Nanobody mutations against a GIY-YIG domain protein

The nanobody covers a surface of β-strands, flanking helices and loops on a GIY-YIG domain-containing protein from Alphaproteobacteria. That surface combines hydrophobic side chains, exposed backbone and several charged groups. All structures and binding effects here are computed, and none has been tested by experiment.

Target sequence: MLVFSRQPRGRNRSNLDLSQLQRRGQNFVYIIGSNDGGIWRSYVGWTIDLEARLDAHNTGKGAKSTRGRHWQLLYAEKHPTRGEAMSREWHLKRDRIFRKAVLPT

Starting nanobody: EVQLVESGGGLVQAGGSLRLSCAASGFTGSFNQATWYRQAPGKEREWVAAILSGGNTLYADSVKGRFTISRDNSKNTVYLQMNSLKPEDTAVYYCNVQLYTSSGRLSDYWGQGTQVTVSS

Co-folded model of the target and the binder:
């Protein structure tokens, strides 16, 4: 039942709708972590291109606070709009309990 | 190919409970993160809960203490136990699983959704 890709009333609308649904979730809120001597540090951000953003952090082209460390993806969320992702990022940056819960144990 | 099948939705009175399941098939190994999202009529999709490969669990403030996410790696299945349900929990619930490559490339998969309706 690809029906919920929604066999659309028309030609390839189910395939088009599935592609649009997948693209709609491209606003990422993410947490990356760096382990240096057994001590974890985390960074919260948002992006439309997670792979490129991780590479930027790891090549010194990300935020100033991420320079000089190796970062790995620990957590990601998808949000349908830029506004929702930015709002979520703002709250998540300030959520110490959440950020600690994401860190590997 | 990877397939996700959600189940366990339905109609329940406020204060009741439901257990959602999300069964994943079509890949070897386990996923890095599984996440439940929900979407109420006329609203944007909302993040609800996540479980990480190491077992850590994370919850939206609106569901903390009422919902529990868990996983069974032997069945590649993720569960959402929903207790003390409220009419505000009425939504289509979507399961999302994520896999990460060494380059940070994220591949994710979505189920079709399962309807949860909580009557007052």

Residues are numbered sequentially along each chain, without an antibody numbering scheme. At the start, the nanobody's framework, CDR1 and CDR2 lie against the target's strand around Tyr75 and its helix bearing Phe98 and Val102, while CDR3 reaches target Leu50, Glu51, Leu73 and Lys78. Every mutation is in the nanobody, and each mutant is compared with its parent, the best design up to that point.

1. True or false: the Ser107Trp mutant would outperform the parent in binding the target. True, it is predicted to outperform it, and it becomes the new parent. Neither serine nor tryptophan at this CDR3 position keeps a steady contact with the target. The nanobody settles a little differently, but direct contacts do not explain the gain.

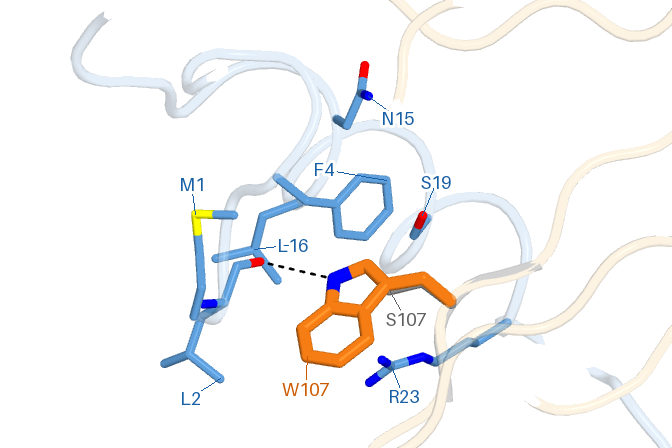
Ser107Trp near target Phe4, Ser19 and Arg23, with the parent overlaid on the mutant, the old side chain gray, the new one orange and target residues blue. Each close-up shows one of several predicted models, with close polar atoms joined by dashes; the text counts only contacts that most of the models share.

2. Is the Ser102Gly/Ser103Arg mutant a stronger binder? No, it is predicted to be weaker. In CDR3, Ser102 forms a backbone-to-backbone hydrogen bond with target Leu73, whereas glycine only brushes that region. Arg103, like the serine before it, hardly reaches target Glu51 and gains no salt bridge. Nanobody Leu106 also leaves target Phe28. Glycine's flexibility may loosen the loop, though the two mutations cannot be judged separately.

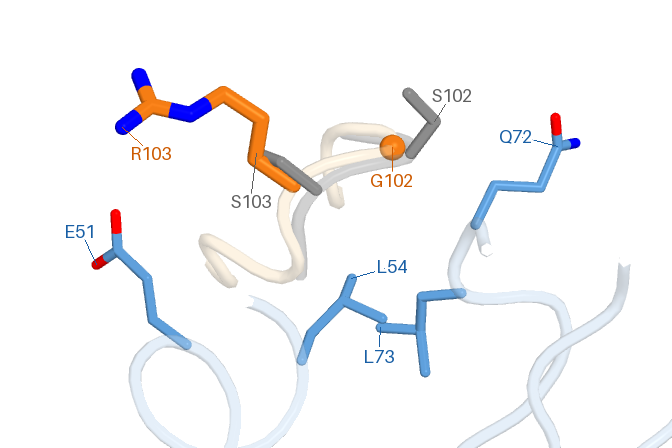
Ser102Gly/Ser103Arg near target Glu51, Leu54, Gln72 and Leu73, with the parent overlaid on the mutant.

3. What verdict would you give Gln33Phe/Tyr100Arg/Ser102Ala for binding the target? Very unfavourable; predicted binding falls sharply, and the mutant cannot be placed reliably on the target. In the parent, CDR1 Gln33 rests against target Tyr75 and hydrogen-bonds to the Ala76 backbone, while CDR3 Tyr100 and Ser102 bond to the backbone of target Leu74 and Leu73. Phenylalanine cannot supply glutamine's hydrogen bond, and arginine brings charge to a site lined by leucines, so either could contribute.

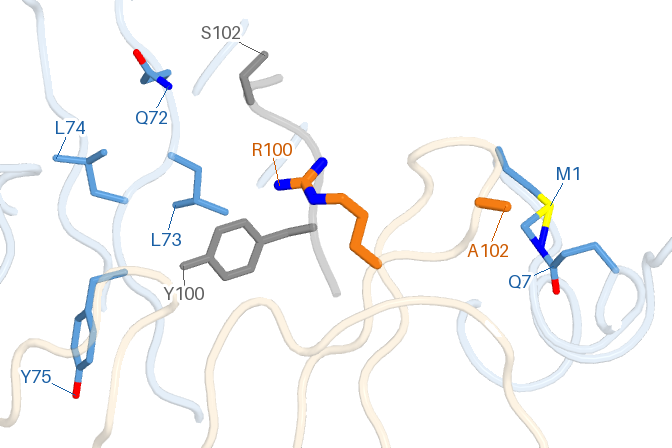
Tyr100Arg and Ser102Ala near target Leu73, Leu74 and Tyr75, with the mutant overlaid on the parent's pose.

4. Would the Asp108Glu mutant bind the target better or worse than the parent? Worse, by prediction. The longer CDR3 side chain keeps the salt bridge to target Lys78 and lies more closely along it. However, the nanobody moves, separating its Trp47 from target Arg88 and its Leu58 from target Ala101. In this parent, those distant losses may outweigh the local gain.

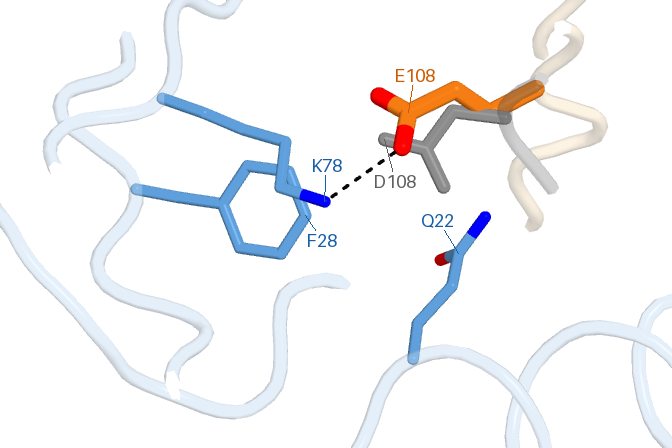
Asp108Glu beside target Gln22, Phe28 and Lys78.

5. True or false: Tyr100Arg/Asp108Phe would outperform the parent. False, it is predicted to underperform badly, with no dependable binding arrangement. The mutations remove both the ring that lies against target Leu73 and Leu74 and the acid that pairs with target Lys78. Both mutants carrying Arg100 fare very poorly, which casts suspicion on it without isolating its effect.

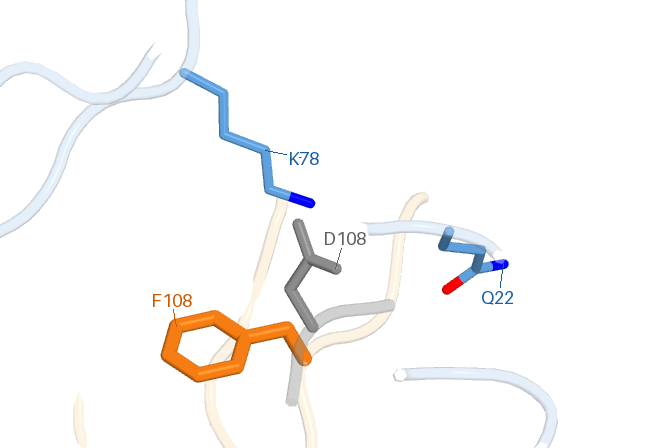
Asp108Phe near target Gln22 and Lys78, with the mutant overlaid on the parent's pose.

6. Is the Gln98Met/Tyr100Trp/Trp107Tyr mutant a stronger binder? Yes, it is predicted to be stronger, and all three CDR3 mutations are carried forward. Met98 fits against target Ala76, which glutamine only grazed. Trp100 extends the ring's reach from target Leu73 and Leu74 to Tyr75, and hydrogen-bonds to the backbone of Leu73 in place of Leu74. Tyr107 still has no lasting contact. Nanobody Ser103 gains a hydrogen bond to target Glu51, while Ser102 loses its backbone bond and Trp47 leaves target Arg88. Fuller hydrophobic coverage of the strand is a plausible cause, but no single mutation can take the credit.

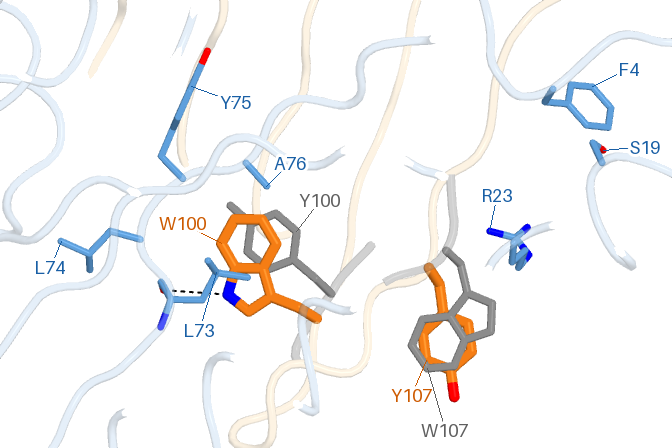
Tyr100Trp and Trp107Tyr with target Arg23, Leu73, Leu74, Tyr75 and Ala76.

7. What verdict would you give Ser103Asn/Arg105Ser/Leu106Val? Neutral; predicted binding is flat, and the parent stays. Asn103 gives up serine's hydrogen bond to target Glu51, but Ser105 makes one where arginine simply leaned on that residue. Val106 keeps leucine's contacts with target Phe28 and Leu50. These CDR3 exchanges appear to balance out.

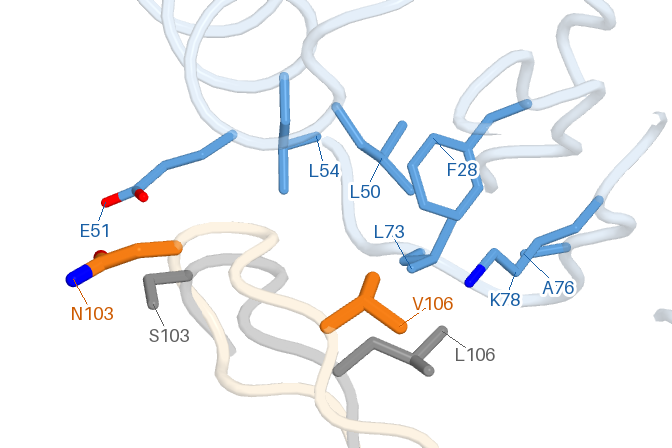
Leu106Val and Ser103Asn with target Phe28, Leu50, Glu51 and Leu54.

8. Would Asp108Trp bind better or worse than the parent? Much worse, according to the prediction. Tryptophan spreads across target Gln22, Gln26, Phe28 and Lys78, but it cannot form aspartate's salt bridge, and nanobody Trp100 slips off target Tyr75. This single mutation suggests that pairing with the lysine's charge matters more here than covering extra surface.

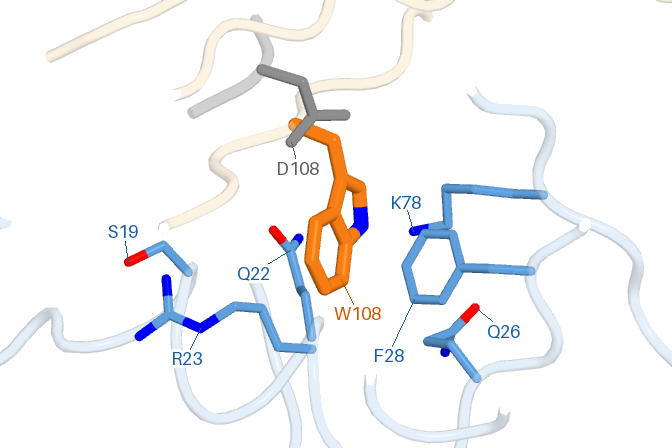
Asp108Trp among target Gln22, Gln26, Phe28 and Lys78.

9. True or false: Asn56Phe would outperform the parent. False, it is predicted to fall far short. Asn56 in CDR2 hydrogen-bonds to the backbone of target Ala101 and Leu103, at the end of a helix. Phenylalanine has no polar side-chain group for that job and only skims target Thr105. A new bond from framework Arg45 to the target's Lys78 backbone apparently cannot compensate.

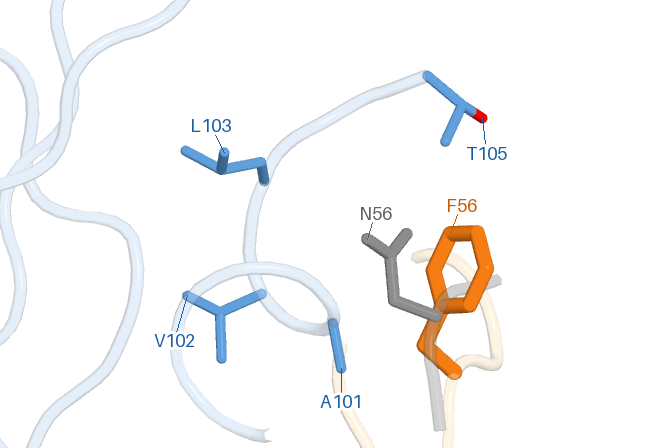
Asn56Phe near target Ala101, Val102, Leu103 and Thr105.

10. Is the Ala50Leu/Leu58Asp/Arg105Asn mutant a stronger binder? No, it is predicted to bind about as well, so the parent is kept. In CDR2, Asp58 retains leucine's contacts with target Phe98 and Ala101 but loses Tyr75 and Val102. The nanobody's new Leu50 reaches target Tyr75 and Phe98, perhaps filling in for it. In CDR3, Asn105 scarcely meets target Glu51, and Trp100 loses its backbone bond and its contact with target Tyr75.

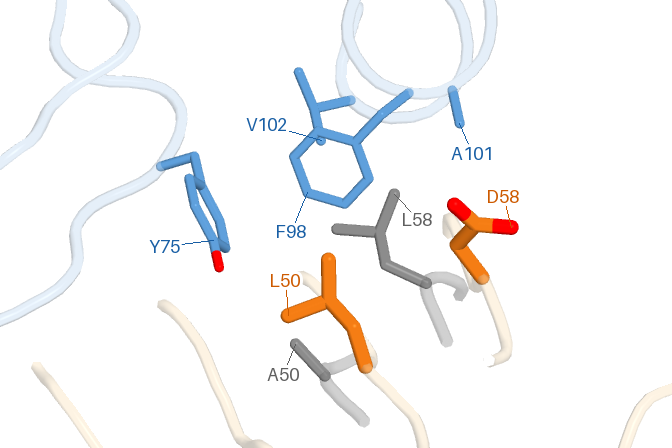
Leu58Asp and Ala50Leu facing target Tyr75, Phe98, Ala101 and Val102.

11. What verdict would you give Leu58Tyr/Arg105His? Strongly unfavourable; predicted binding drops a long way. Tyr58 keeps the helix contacts but loses target Tyr75, and His105 has little contact with target Glu51. Framework Trp47 loses its hydrogen bond to target Tyr75 and its contact with Phe98, and nanobody Asn56 lets go of target Leu103. A large ring at position 58 may crowd these neighbours, a cost that some new CDR3 contacts do not seem to offset.

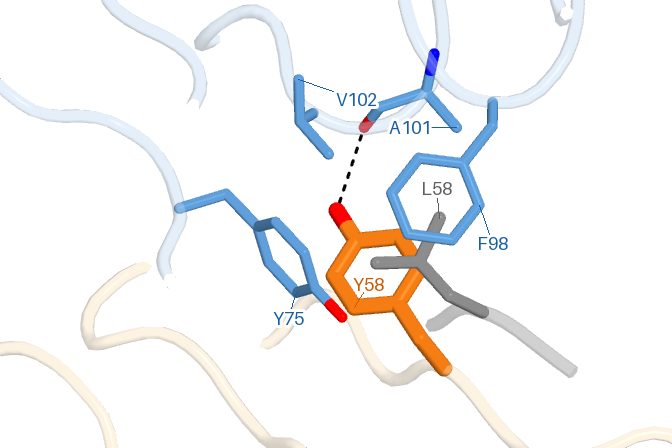
Leu58Tyr facing target Tyr75, Phe98, Ala101 and Val102.

12. Would Leu58Ile/Gly104Val/Arg105Ser bind better or worse than the parent? The prediction is worse. Ile58 keeps most of leucine's contacts but misses target Ala101. In CDR3, Val104 presses against target Glu51 and Leu54, which glycine hardly touched, while Ser105 falls away from Glu51. Nanobody Trp100, Ser103 and Leu106 each lose an interaction, suggesting that the loop sits less well with a side chain at 104.

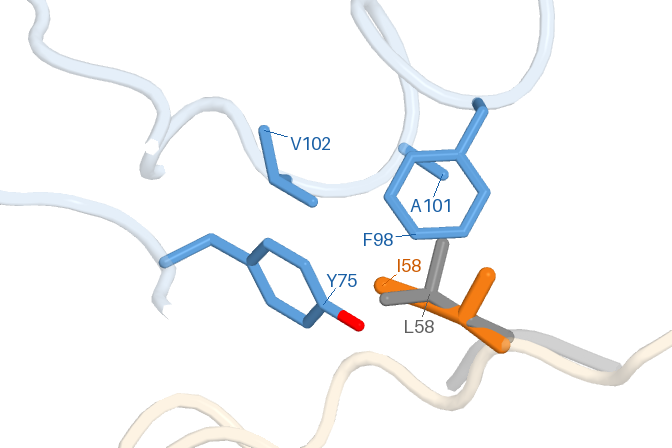
Leu58Ile facing target Tyr75, Phe98, Ala101 and Val102.

13. True or false: Leu106Ile/Asp108Glu would outperform the parent. True, it is predicted to do so, and it takes over as parent. Ile106 keeps target Leu50, trades Phe28 for Glu51 and Leu73, and hydrogen-bonds to Glu51 through its own backbone. Glu108 preserves the salt bridge to target Lys78, against which framework Tyr37 now also rests. Nanobody Trp100 loses target Tyr75, and Ser103 loses its bond to Glu51. Asp108Glu alone was unfavourable in an earlier parent, so the gain may come from isoleucine, the pairing or the changed background.

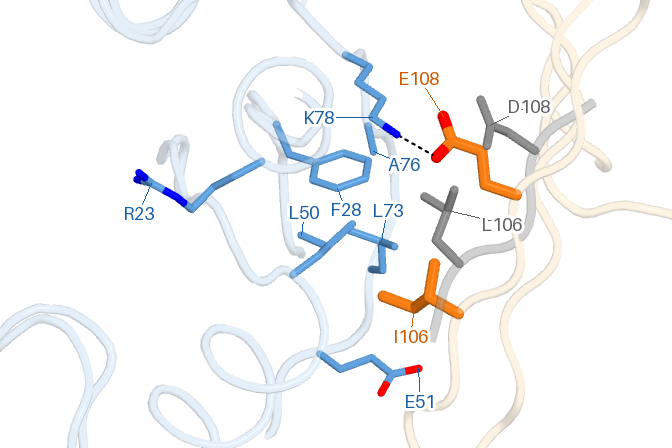
Leu106Ile/Asp108Glu with target Phe28, Leu50, Glu51, Leu73 and Lys78.

14. Is the Leu52Phe/Arg105Ile mutant a stronger binder? No, it is expected to be weaker. Phe52 in CDR2 adds target Tyr75 to leucine's contact with Val102. Ile105 touches target Glu51 but cannot form the salt bridge that arginine makes in this parent. Although CDR3 regains some contacts, framework Tyr37 parts from target Lys78 and framework Glu44 from target Pro80. Either the lost charge pair or the displaced framework could be responsible.

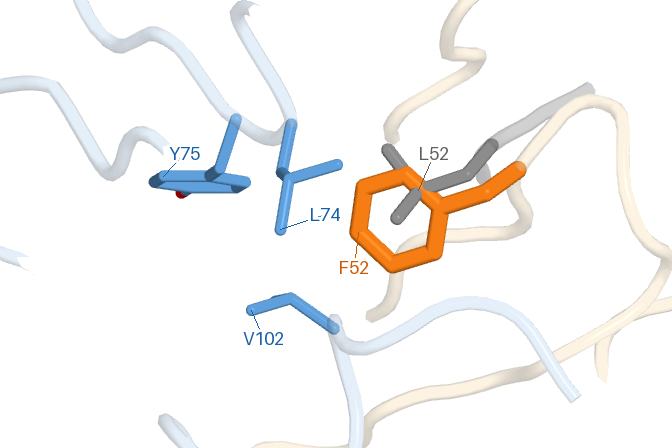
Leu52Phe near target Leu74, Tyr75 and Val102.

15. What verdict would you give Met98Leu? Neutral; predicted binding is essentially unchanged, and methionine stays. Both side chains sit against target Ala76, so this CDR3 site seems to accept either medium-sized hydrophobic residue.

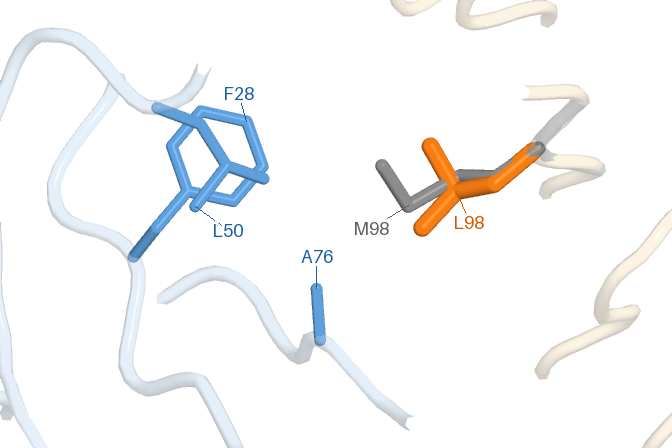
Met98Leu near target Phe28, Leu50 and Ala76.

16. Would Leu58Trp/Gly104Ala/Arg105Asp bind better or worse than the parent? Far worse, as modelled. Trp58 touches target Phe98 and Ala101 but loses Tyr75 and Val102, and framework Trp47 no longer lies against Tyr75 or Phe98. Ala104 adds contact with target Leu54, while Asp105 replaces the salt bridge with a like charge near target Glu51. Crowding at 58 and repulsion at 105 are both plausible causes.

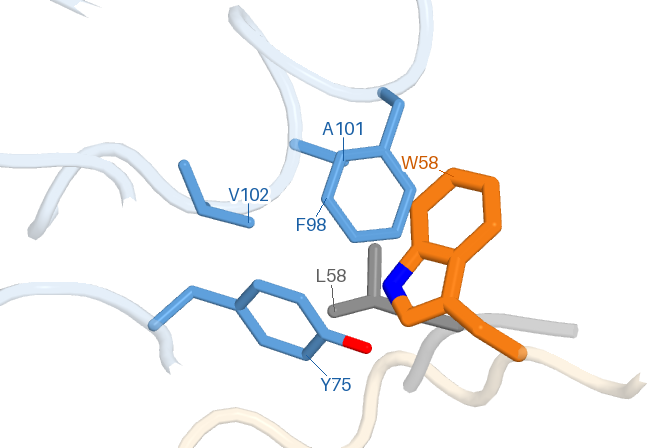
Leu58Trp facing target Tyr75, Phe98, Ala101 and Val102.

17. True or false: Leu52Phe/Trp100Phe/Arg105His would outperform the parent. False, it is predicted to underperform. The nanobody adopts a different pose, in which Phe52 adds target Tyr75 and Ala101, and Phe100 extends along the target strand from Leu73 to Ala76. Yet Phe100 lacks tryptophan's hydrogen bond to the Leu73 backbone, and His105 touches target Glu51 without a salt bridge. Broader hydrophobic contact seems a poor exchange for those polar interactions.

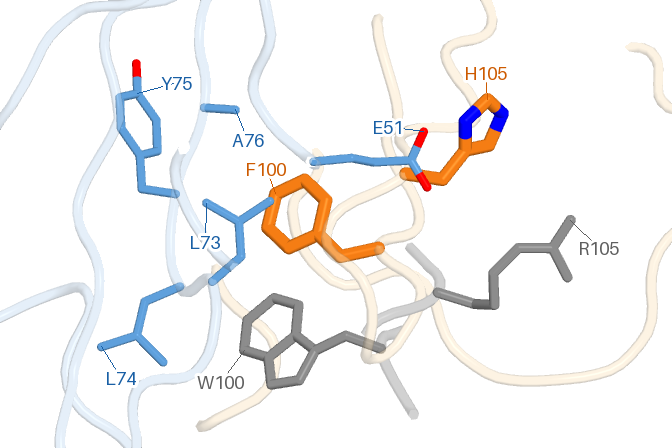
Trp100Phe and Arg105His with target Glu51, Leu73, Leu74, Tyr75 and Ala76.

18. Is the Leu52Asn/Gly104Ser mutant a stronger binder? No, it is computed to be weaker. Polar Asn52 largely gives up leucine's hydrophobic contact with target Val102, and framework Trp47 stops resting against target Tyr75. Ser104 gains contact with target Leu54, as valine and alanine did, again without a net benefit. Either mutation could account for the decline.

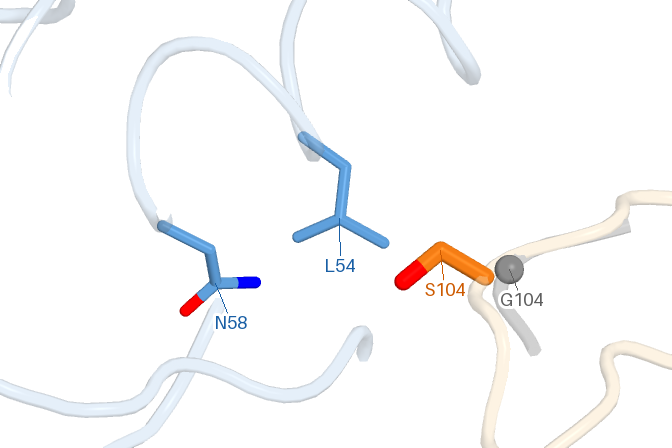
Gly104Ser near target Leu54 and Asn58.

19. What verdict would you give Leu58Ile/Gly104Leu? Unfavourable; predicted binding goes down. Ile58 keeps target Tyr75 and Phe98 but loses Val102, while Leu104 reaches target Leu54 and Gln72. Framework Trp47 moves from target Tyr75 and Phe98 toward His79 and Arg88, and nanobody Asn56 loses its bond to target Ala101. The added CDR3 bulk or the altered branching at 58 may nudge the nanobody out of its preferred seat.

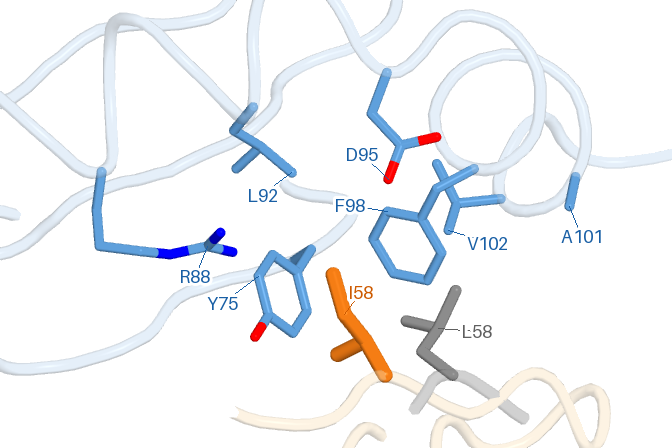
Leu58Ile near target Tyr75, Arg88, Phe98, Ala101 and Val102.

The best design overall is mutant 13, which differs from the start by Gln98Met/Tyr100Trp/Leu106Ile/Ser107Tyr/Asp108Glu, all in CDR3. It is predicted to bind far better than the starting nanobody, and its interface is modelled with confidence.

Final nanobody: EVQLVESGGGLVQAGGSLRLSCAASGFTGSFNQATWYRQAPGKEREWVAAILSGGNTLYADSVKGRFTISRDNSKNTVYLQMNSLKPEDTAVYYCNVMLWTSSGRIYEYWGQGTQVTVSS

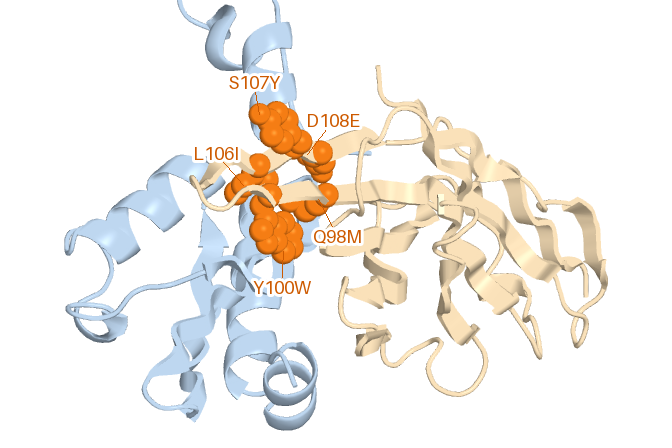
The whole final complex, with the target pale blue, the nanobody pale orange and the side chains that differ from the start as orange spheres.

The predictions favor a binder that covers the target's hydrophobic surface while hydrogen-bonding to its exposed backbone. Along the target strand from Leu73 to Lys78, nanobody Gln33, Tyr37 and Trp100 supply those bonds, with methionine or leucine at 98 against target Ala76. Over target Tyr75, Phe98 and Val102, the preferred set is nanobody Trp47, Leu52 and Leu58, with polar Asn56 holding the helix end. Nanobody position 106 suits an aliphatic side chain against target Leu50, and position 108 an acid facing target Lys78. Arg105 pairs with target Glu51, although serine and asparagine were tolerated in some combinations. An aromatic residue at 107 accompanies the gains, for reasons the contacts leave unclear.

The clearest things to avoid, on these predictions, are phenylalanine at nanobody position 56 and tryptophan at 108, each very costly alone. Arginine at 100, large rings at 58, and any tested replacement of Leu52 or Gly104 appear only in mutants predicted to be weaker, though always alongside other mutations. Extra contact tends not to pay when it costs a hydrogen bond or salt bridge, or unseats the nanobody's framework.